Biochemist: The target is a GNAT family N-acetyltransferase from Actinospica: MSTMTLPAAALTASANFVHLEAGDPLAVELAASFLAEESARGGAAAARYLESDPREYETWLGGAWIGLRQPDGSPAAGAAYRRYDPTTAELAQLWTRPELRRNGVARKVLAHLEFLAERSGYDRLYAVAEPGHDVLREFLRAAGYQALGDESLEYLGFVKALPRSDYLPHPLS

The starting minibinder is: MKKKEVLYRLRFEYPDGSSTRTVLVEVPVPANAGDVDKIAELFKRLFKKYYKLYGIKFEVERVE

Computed backbone of the complex, before any changes:
Amino acid sequence: MSTMTLPAAALTASANFVHLEAGDPLAVELAASFLAEESARGGAAAARYLESDPREYETWLGGAWIGLRQPDGSPAAGAAYRRYDPTTAELAQLWTRPELRRNGVARKVLAHLEFLAERSGYDRLYAVAEPGHDVLREFLRAAGYQALGDESLEYLGFVKALPRSDYLPHPLS
Amino acid sequence: MKKKEVLYRLRFEYPDGSSTRTVLVEVPVPANAGDVDKIAELFKRLFKKYYKLYGIKFEVERVE
Repeated sequence: MSTMTLPAAALTASANFVHLEAGDPLAVELAASFLAEESARGGAAAARYLESDPREYETWLGGAWIGLRQPDGSPAAGAAYRRYDPTTAELAQLWTRPELRRNGVARKVLAHLEFLAERSGYDRLYAVAEPGHDVLREFLRAAGYQALGDESLEYLGFVKALPRSDYLPHPLS
Repeated sequence: MKKKEVLYRLRFEYPDGSSTRTVLVEVPVPANAGDVDKIAELFKRLFKKYYKLYGIKFEVERVE
């Protein structure tokens, strides 16, 4: 289903991503859209999200928040990460406007976020996707994330190692 | 099941010098998505933090 081929490709050009502080109007619009959708799914992921401090997604605390607007200014998509530990960032708030789904928008948003996390010094990106959230779990696997733990247990975590892009030539061996 | 949706109107009031700037967000929620009254409370819990953190006032009402 490729009803958004041209607009989706133009929409996700690298220069179109907006870096957000949690208080920005686009950020609150994205957060509201994400919470509504997660709440409709049954609330467990919504509850975890409600426990977070929105400042954790700001750069000075080791986070990032990016978004895209449609040409009319409405929110198209977004995602964020926060610091999970010194070398691991945790994905949050991945949301794409329903009309843009299955057209590669979410994949490009995630790829841009992964690029930012690597530039910030993280080695990996961690994501939580509960059993039963099959669309997100399948999406993460297709994006190269690997499940943590035994699949016979109801595992929650997925992880992807981030490729290094700014390695200095330093022949130690 | 997209037969009925509940529409929430979220109002954010941003401080802007001596005045305020209002951002309105309309969020459709499936009517069968659990307890719809609880969803309004979740919006309040999330965005209540924004007043203390950013001076942003928040209100929510169910429209449809």

Structural biologist: Every structure and outcome here is a computational prediction, untested by experiment.

Biochemist: True or false: R21->Q + D35->S + L46->A would boost the binder's affinity.

Structural biologist: True, predicted affinity rises, making this the template. Shortening helix residue 46 gives up target A31 and L35 but keeps target Y49, while neither Q21 nor S35 makes steady contact. Binder V27 and P28 now reach target A40, so the smaller side chain may let the binder settle differently.

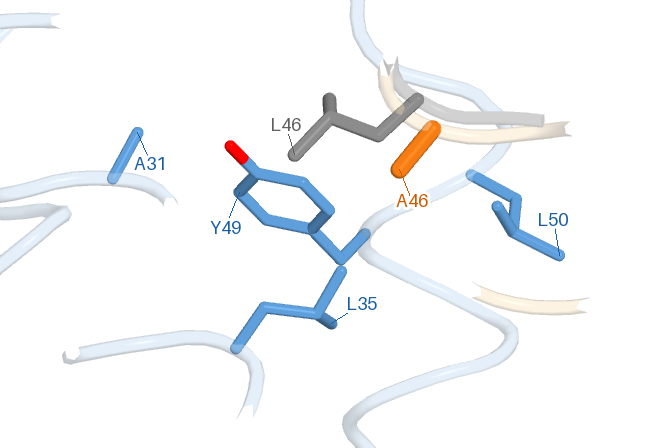
L46->A near target A31, L35 and Y49, with the old side chain gray, the new orange and the target blue. Each close-up shows one of several predicted models, with close polar atoms joined by dashes; a bond that most other predictions lack is treated as absent in the text.

Biochemist: Does F12->A + L24->I + L53->Q hold the target more tightly?

Structural biologist: Seemingly not; the predicted grip loosens sharply, with no reliable pose. Binder F12 covered target V28 and A32, L53 lay against target P54 and R55, and L24 had no steady contact. Losing nonpolar packing is a plausible cause.

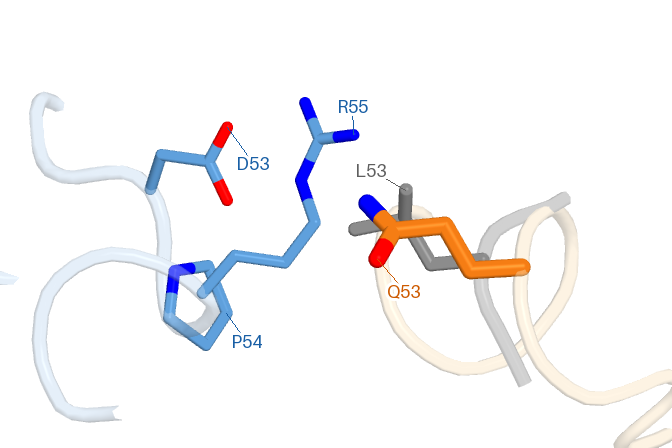
L53->Q beside target P54 and R55.

Biochemist: Relative to the template, is D16->E + P28->N + L42->I tighter or looser?

Structural biologist: Tighter in the model, and it becomes the template. E16 makes no steady contact, N28 trades target A40 for a brush with A36, and I42 keeps target L50 while releasing L35 and S39. Elsewhere, binder Y14, V23 and V25 regain starting contacts with target G23, P25 and E29, which may explain the gain.

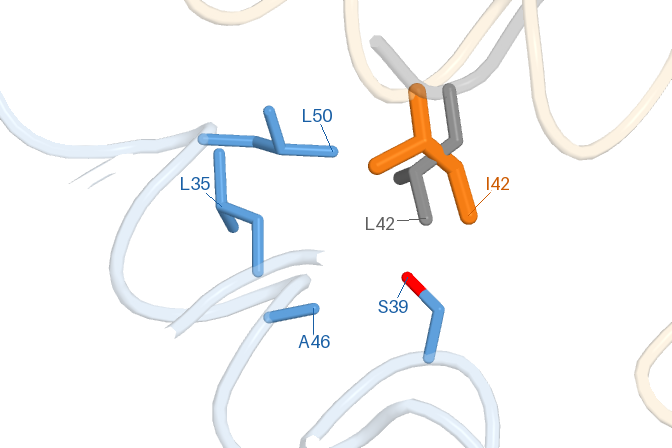
L42->I near target L35, S39 and L50.

Biochemist: True or false: A33->M + F47->I + Y50->W would raise affinity.

Structural biologist: False; predicted affinity plunges and the placement becomes uncertain. Binder A33 touched target A40, F47 covered target A31, A32 and L35, and Y50 lay on target V28 and P54. Reshaping any of these could spoil the fit.

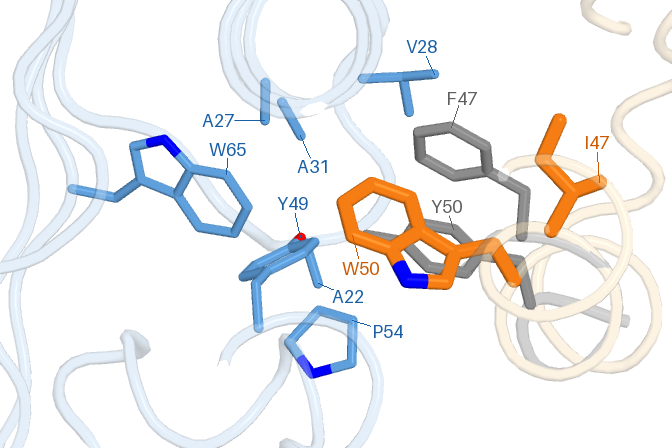
F47->I + Y50->W near target V28, A31 and P54.

Biochemist: Does E26->D + V29->I hold on more tightly?

Structural biologist: Seemingly yes, so the prediction makes it our template. Position 26 has no steady contact either way, but strand residue I29 extends from target A36 to A40 too. Its extra carbon probably covers these small alanines better. Binder L10, T20 and V23 also gain packing.

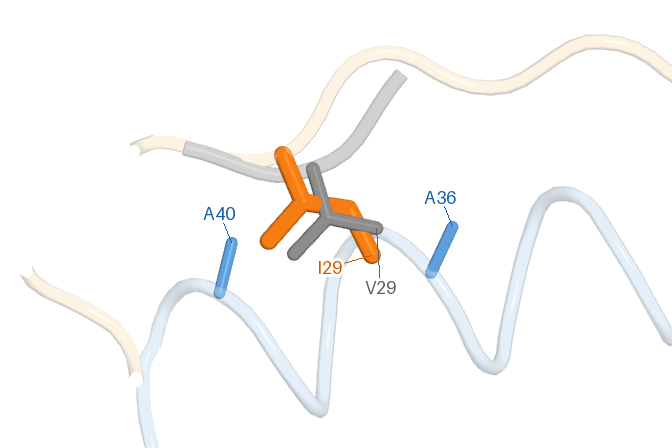
V29->I beside target A36 and A40.

Biochemist: Is V25->S + F47->L + L53->K tighter or looser?

Structural biologist: Far looser by prediction, without a dependable pose. Binder V25 rested on target E29 and A32. Serine offers less nonpolar surface there, leucine removes F47's ring, and lysine brings positive charge near target R55. Any could contribute.

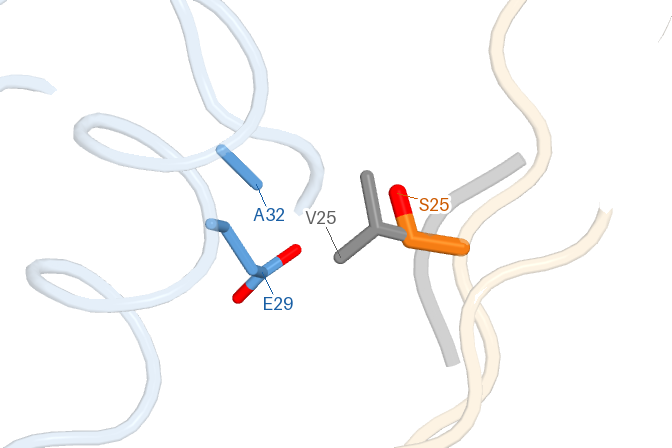
V25->S near target E29 and A32, overlaid on the template's pose.

Biochemist: True or false: A33->Y + L53->I would strengthen binding.

Structural biologist: False; computed affinity falls steeply, and no convincing complex forms. Tyrosine may crowd target A40 where alanine fitted, while isoleucine, branching closer to the backbone, may sit poorly against target P54 and R55.

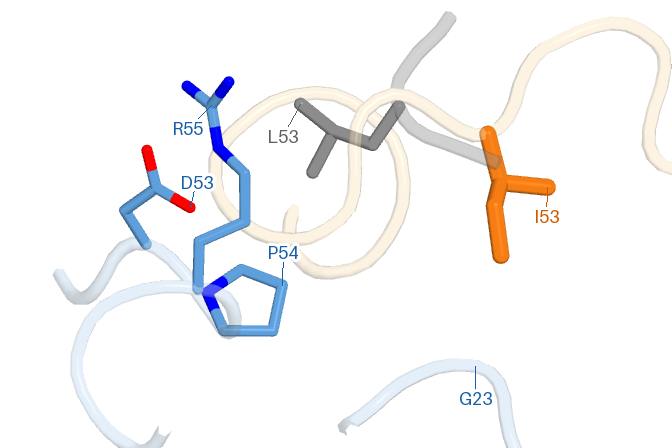
L53->I near target P54 and R55, overlaid on the template's pose.

Biochemist: Does L10->I + T20->W + F43->P grip more tightly?

Structural biologist: Seemingly not; the modelled grip is much weaker and the pose unresolved. Binder L10 touched target A32, and T20 touched target P25. My main suspect is proline, which removes F43's ring from target L35 and A36 and could disrupt the binder's helix.

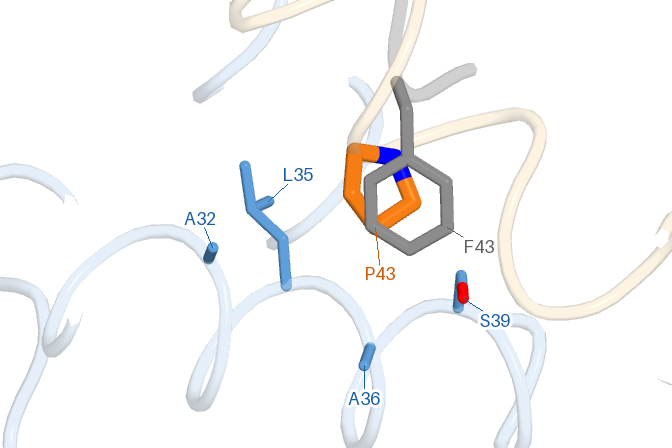
F43->P beside target L35 and A36.

Biochemist: Is F47->M + Y54->W tighter or looser?

Structural biologist: Much looser, the model predicts, with no trustworthy placement. Binder Y54 lay against target A22 and G23 and hydrogen-bonded to E58; tryptophan lacks its hydroxyl. Flexible methionine may also cover the target helix less well than F47.

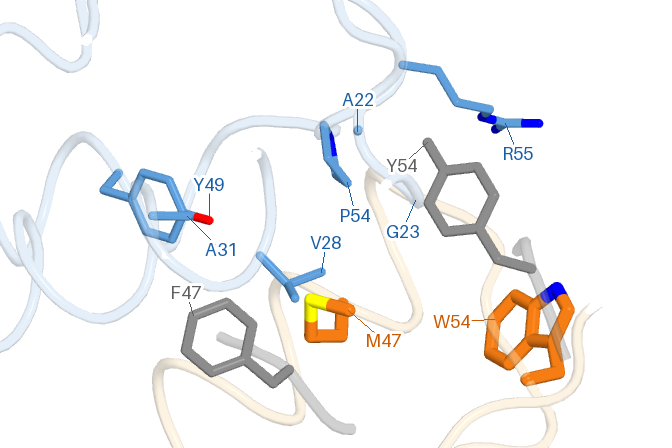
F47->M + Y54->W near target A22, G23 and A31, overlaid on the template's pose.

Biochemist: True or false: Y14->S + Y50->I would improve affinity.

Structural biologist: False; expected affinity drops heavily, leaving the pose in doubt. Binder Y14 hydrogen-bonded to target G23's backbone and covered P25, while Y50 spanned target V28 and P54. Removing both rings probably sacrifices too much packing.

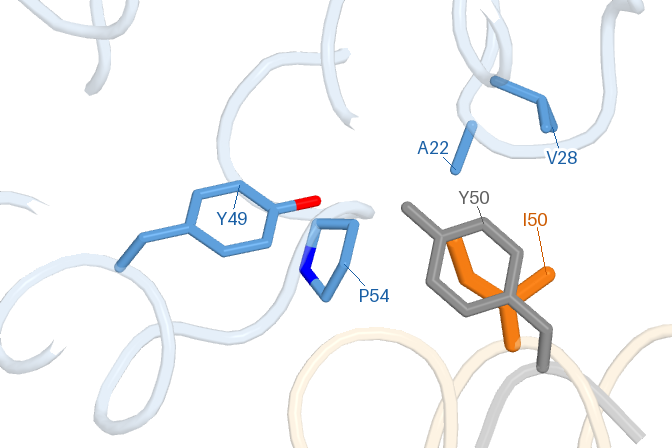
Y50->I near target V28 and P54.

Biochemist: Does E5->D + Y14->F + L53->A hold on more tightly?

Structural biologist: Seemingly not; the predicted grip stays similar, and the template stands. F14 loses the hydrogen bond but covers target P25 and V28, A53 retains only target R55, and D5 makes no steady contact. So neither Y14's hydroxyl nor L53's bulk looks essential.

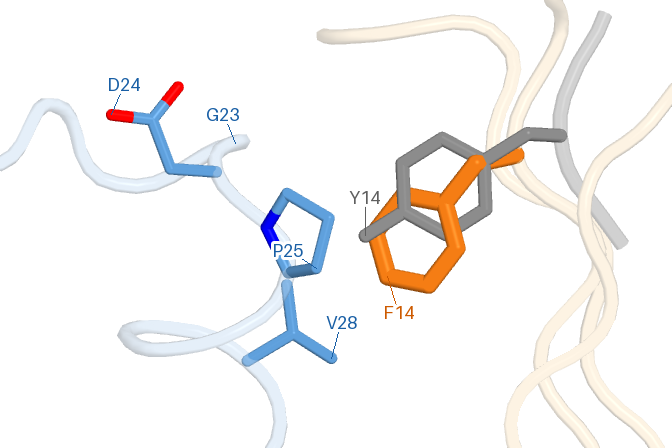
Y14->F near target G23, P25 and V28.

Biochemist: Is F12->Y + A33->R tighter or looser?

Structural biologist: Far looser in the prediction, which finds no secure pose. Tyrosine may bury a hydroxyl where binder F12 met nonpolar target V28 and A32, and arginine may be too large beside target A40.

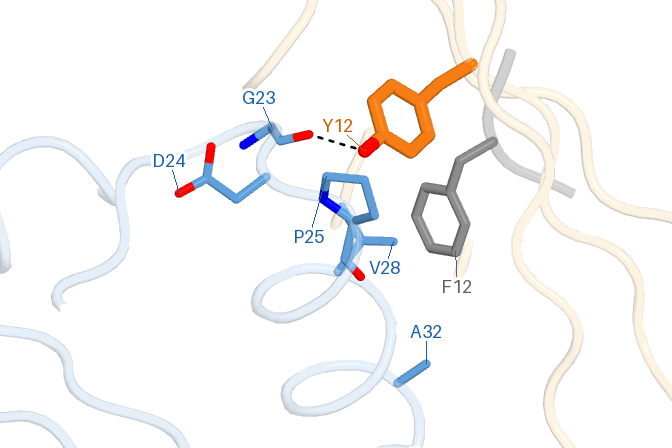
F12->Y near target V28 and A32.

Biochemist: True or false: A31->P + I42->L + Y50->F would boost affinity.

Structural biologist: False; modelled affinity goes down. P31 has no steady contact, L42 touches target L35 as I42 does in the template, and F50 keeps target V28 and P54. These contacts don't explain the decline, though binder L10, Y14 and T20 lose interactions while Q21 gains hydrogen bonds to target E29 and S33.

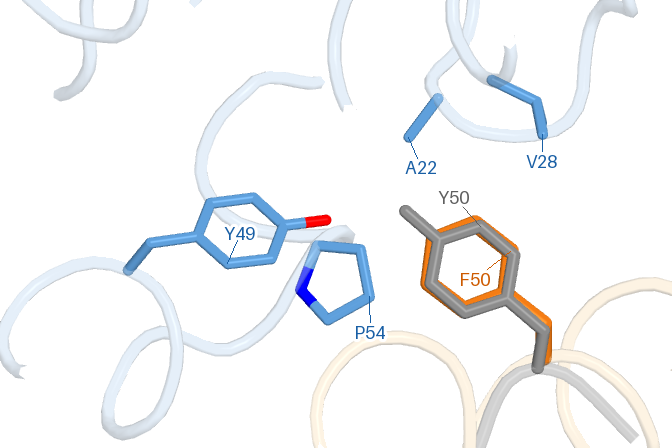
Y50->F near target V28 and P54.

Biochemist: Does E41->N + R45->K + Y50->L grip more tightly?

Structural biologist: Seemingly not; the computed grip is about level, so the template stays. N41 makes no steady contact, and K45 rests on target L50 as arginine did. Binder L50 only grazes target A22 and V28, suggesting that this position can do without a ring.

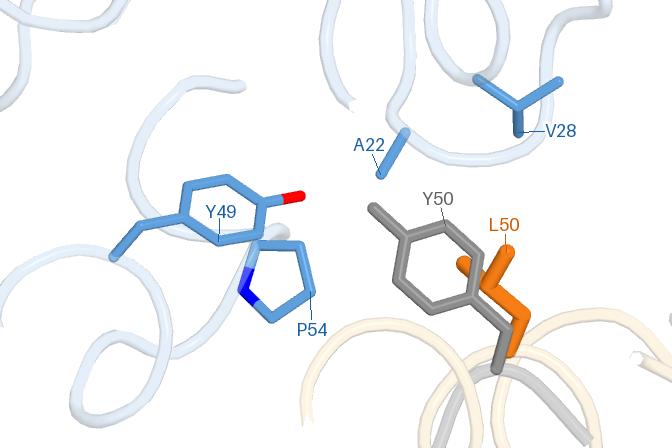
Y50->L near target A22, V28 and P54.

Biochemist: Is A46->S + K49->D tighter or looser?

Structural biologist: Predicted to be much looser, with the binder's position unclear. Serine adds polarity against target Y49. Short, acidic aspartate probably cannot replace binder K49, which hydrogen-bonded to target S52's backbone and leaned on P54.

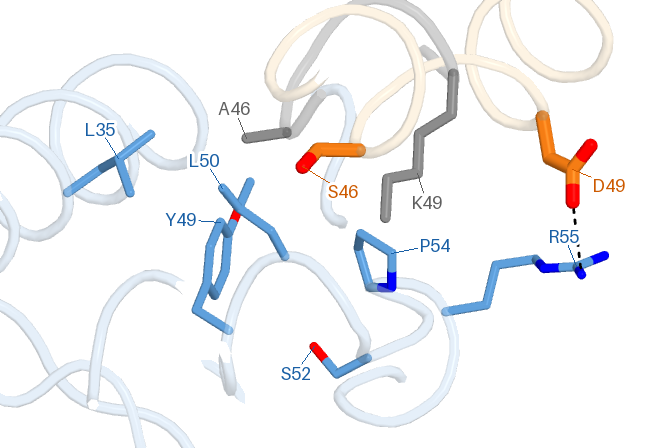
A46->S + K49->D near target Y49, S52 and P54.

Biochemist: True or false: V25->L + Y51->H + R62->V would raise affinity.

Structural biologist: False; predicted affinity declines. Binder positions 51 and 62 have no steady contact before or after. L25 meets target A36 and A40 instead of E29 and A32, and binder L10, Y14 and T20 lose interactions. The longer side chain may displace the strand.

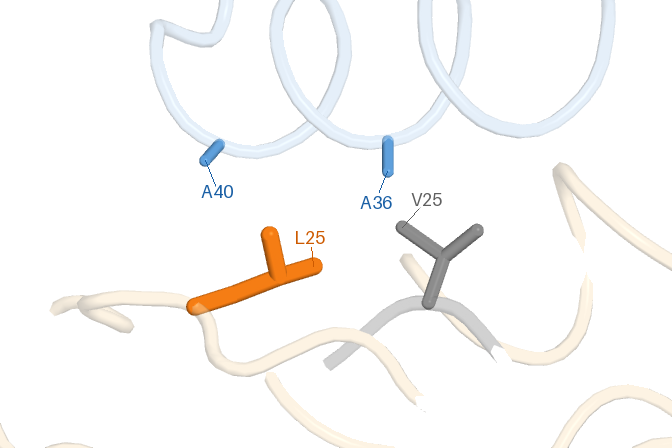
V25->L near target A36 and A40, with the template overlaid on the new pose.

Biochemist: Does R45->K + A46->R + Y54->K hold on more tightly?

Structural biologist: Seemingly not; the modelled grip loosens greatly and the pose shifts. K45 keeps target L50, and R46 adds hydrogen bonds to the backbone of target Y49 and S52, but K54 loses tyrosine's contacts with target A22, G23 and E58. R45->K was tolerated earlier, so I suspect crowding at 46 or the loss at 54.

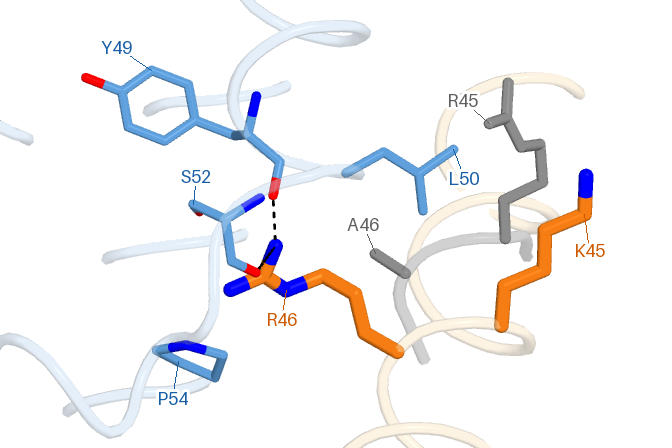
R45->K + A46->R near target Y49, L50 and S52, with the template overlaid on the new pose.

Biochemist: Which design is best overall?

Structural biologist: The one carrying R21->Q + D35->S + L46->A, then D16->E + P28->N + L42->I, then E26->D + V29->I. It is predicted to bind far better than the start, with a confidently modelled interface: MKKKEVLYRLRFEYPEGSSTQTVLVDVNIPANAGSVDKIAEIFKRAFKKYYKLYGIKFEVERVE

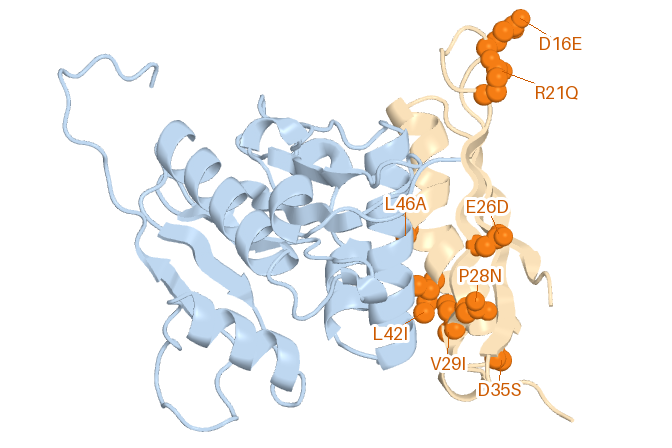
The final complex, with the target pale blue, the binder pale orange and substituted side chains as orange spheres.

Biochemist: What does this target want from a binder?

Structural biologist: The predictions favor nonpolar cover along the target helix from P25 to A40: phenylalanines at binder positions 12, 43 and 47, valines at 23 and 25, isoleucine at 29, and small alanines at 33 and 46. Around that core, they favor a ring at binder 14, K49 reaching target S52's backbone, and Y54 reaching target E58. Binder positions 45, 50 and 53 tolerate some substitutions.

Avoid bulk at binder 33 or 46, proline at 43, acid at 49, and replacing F12, V25, F47 or Y54. Because substitutions came in groups, these preferences remain inferences.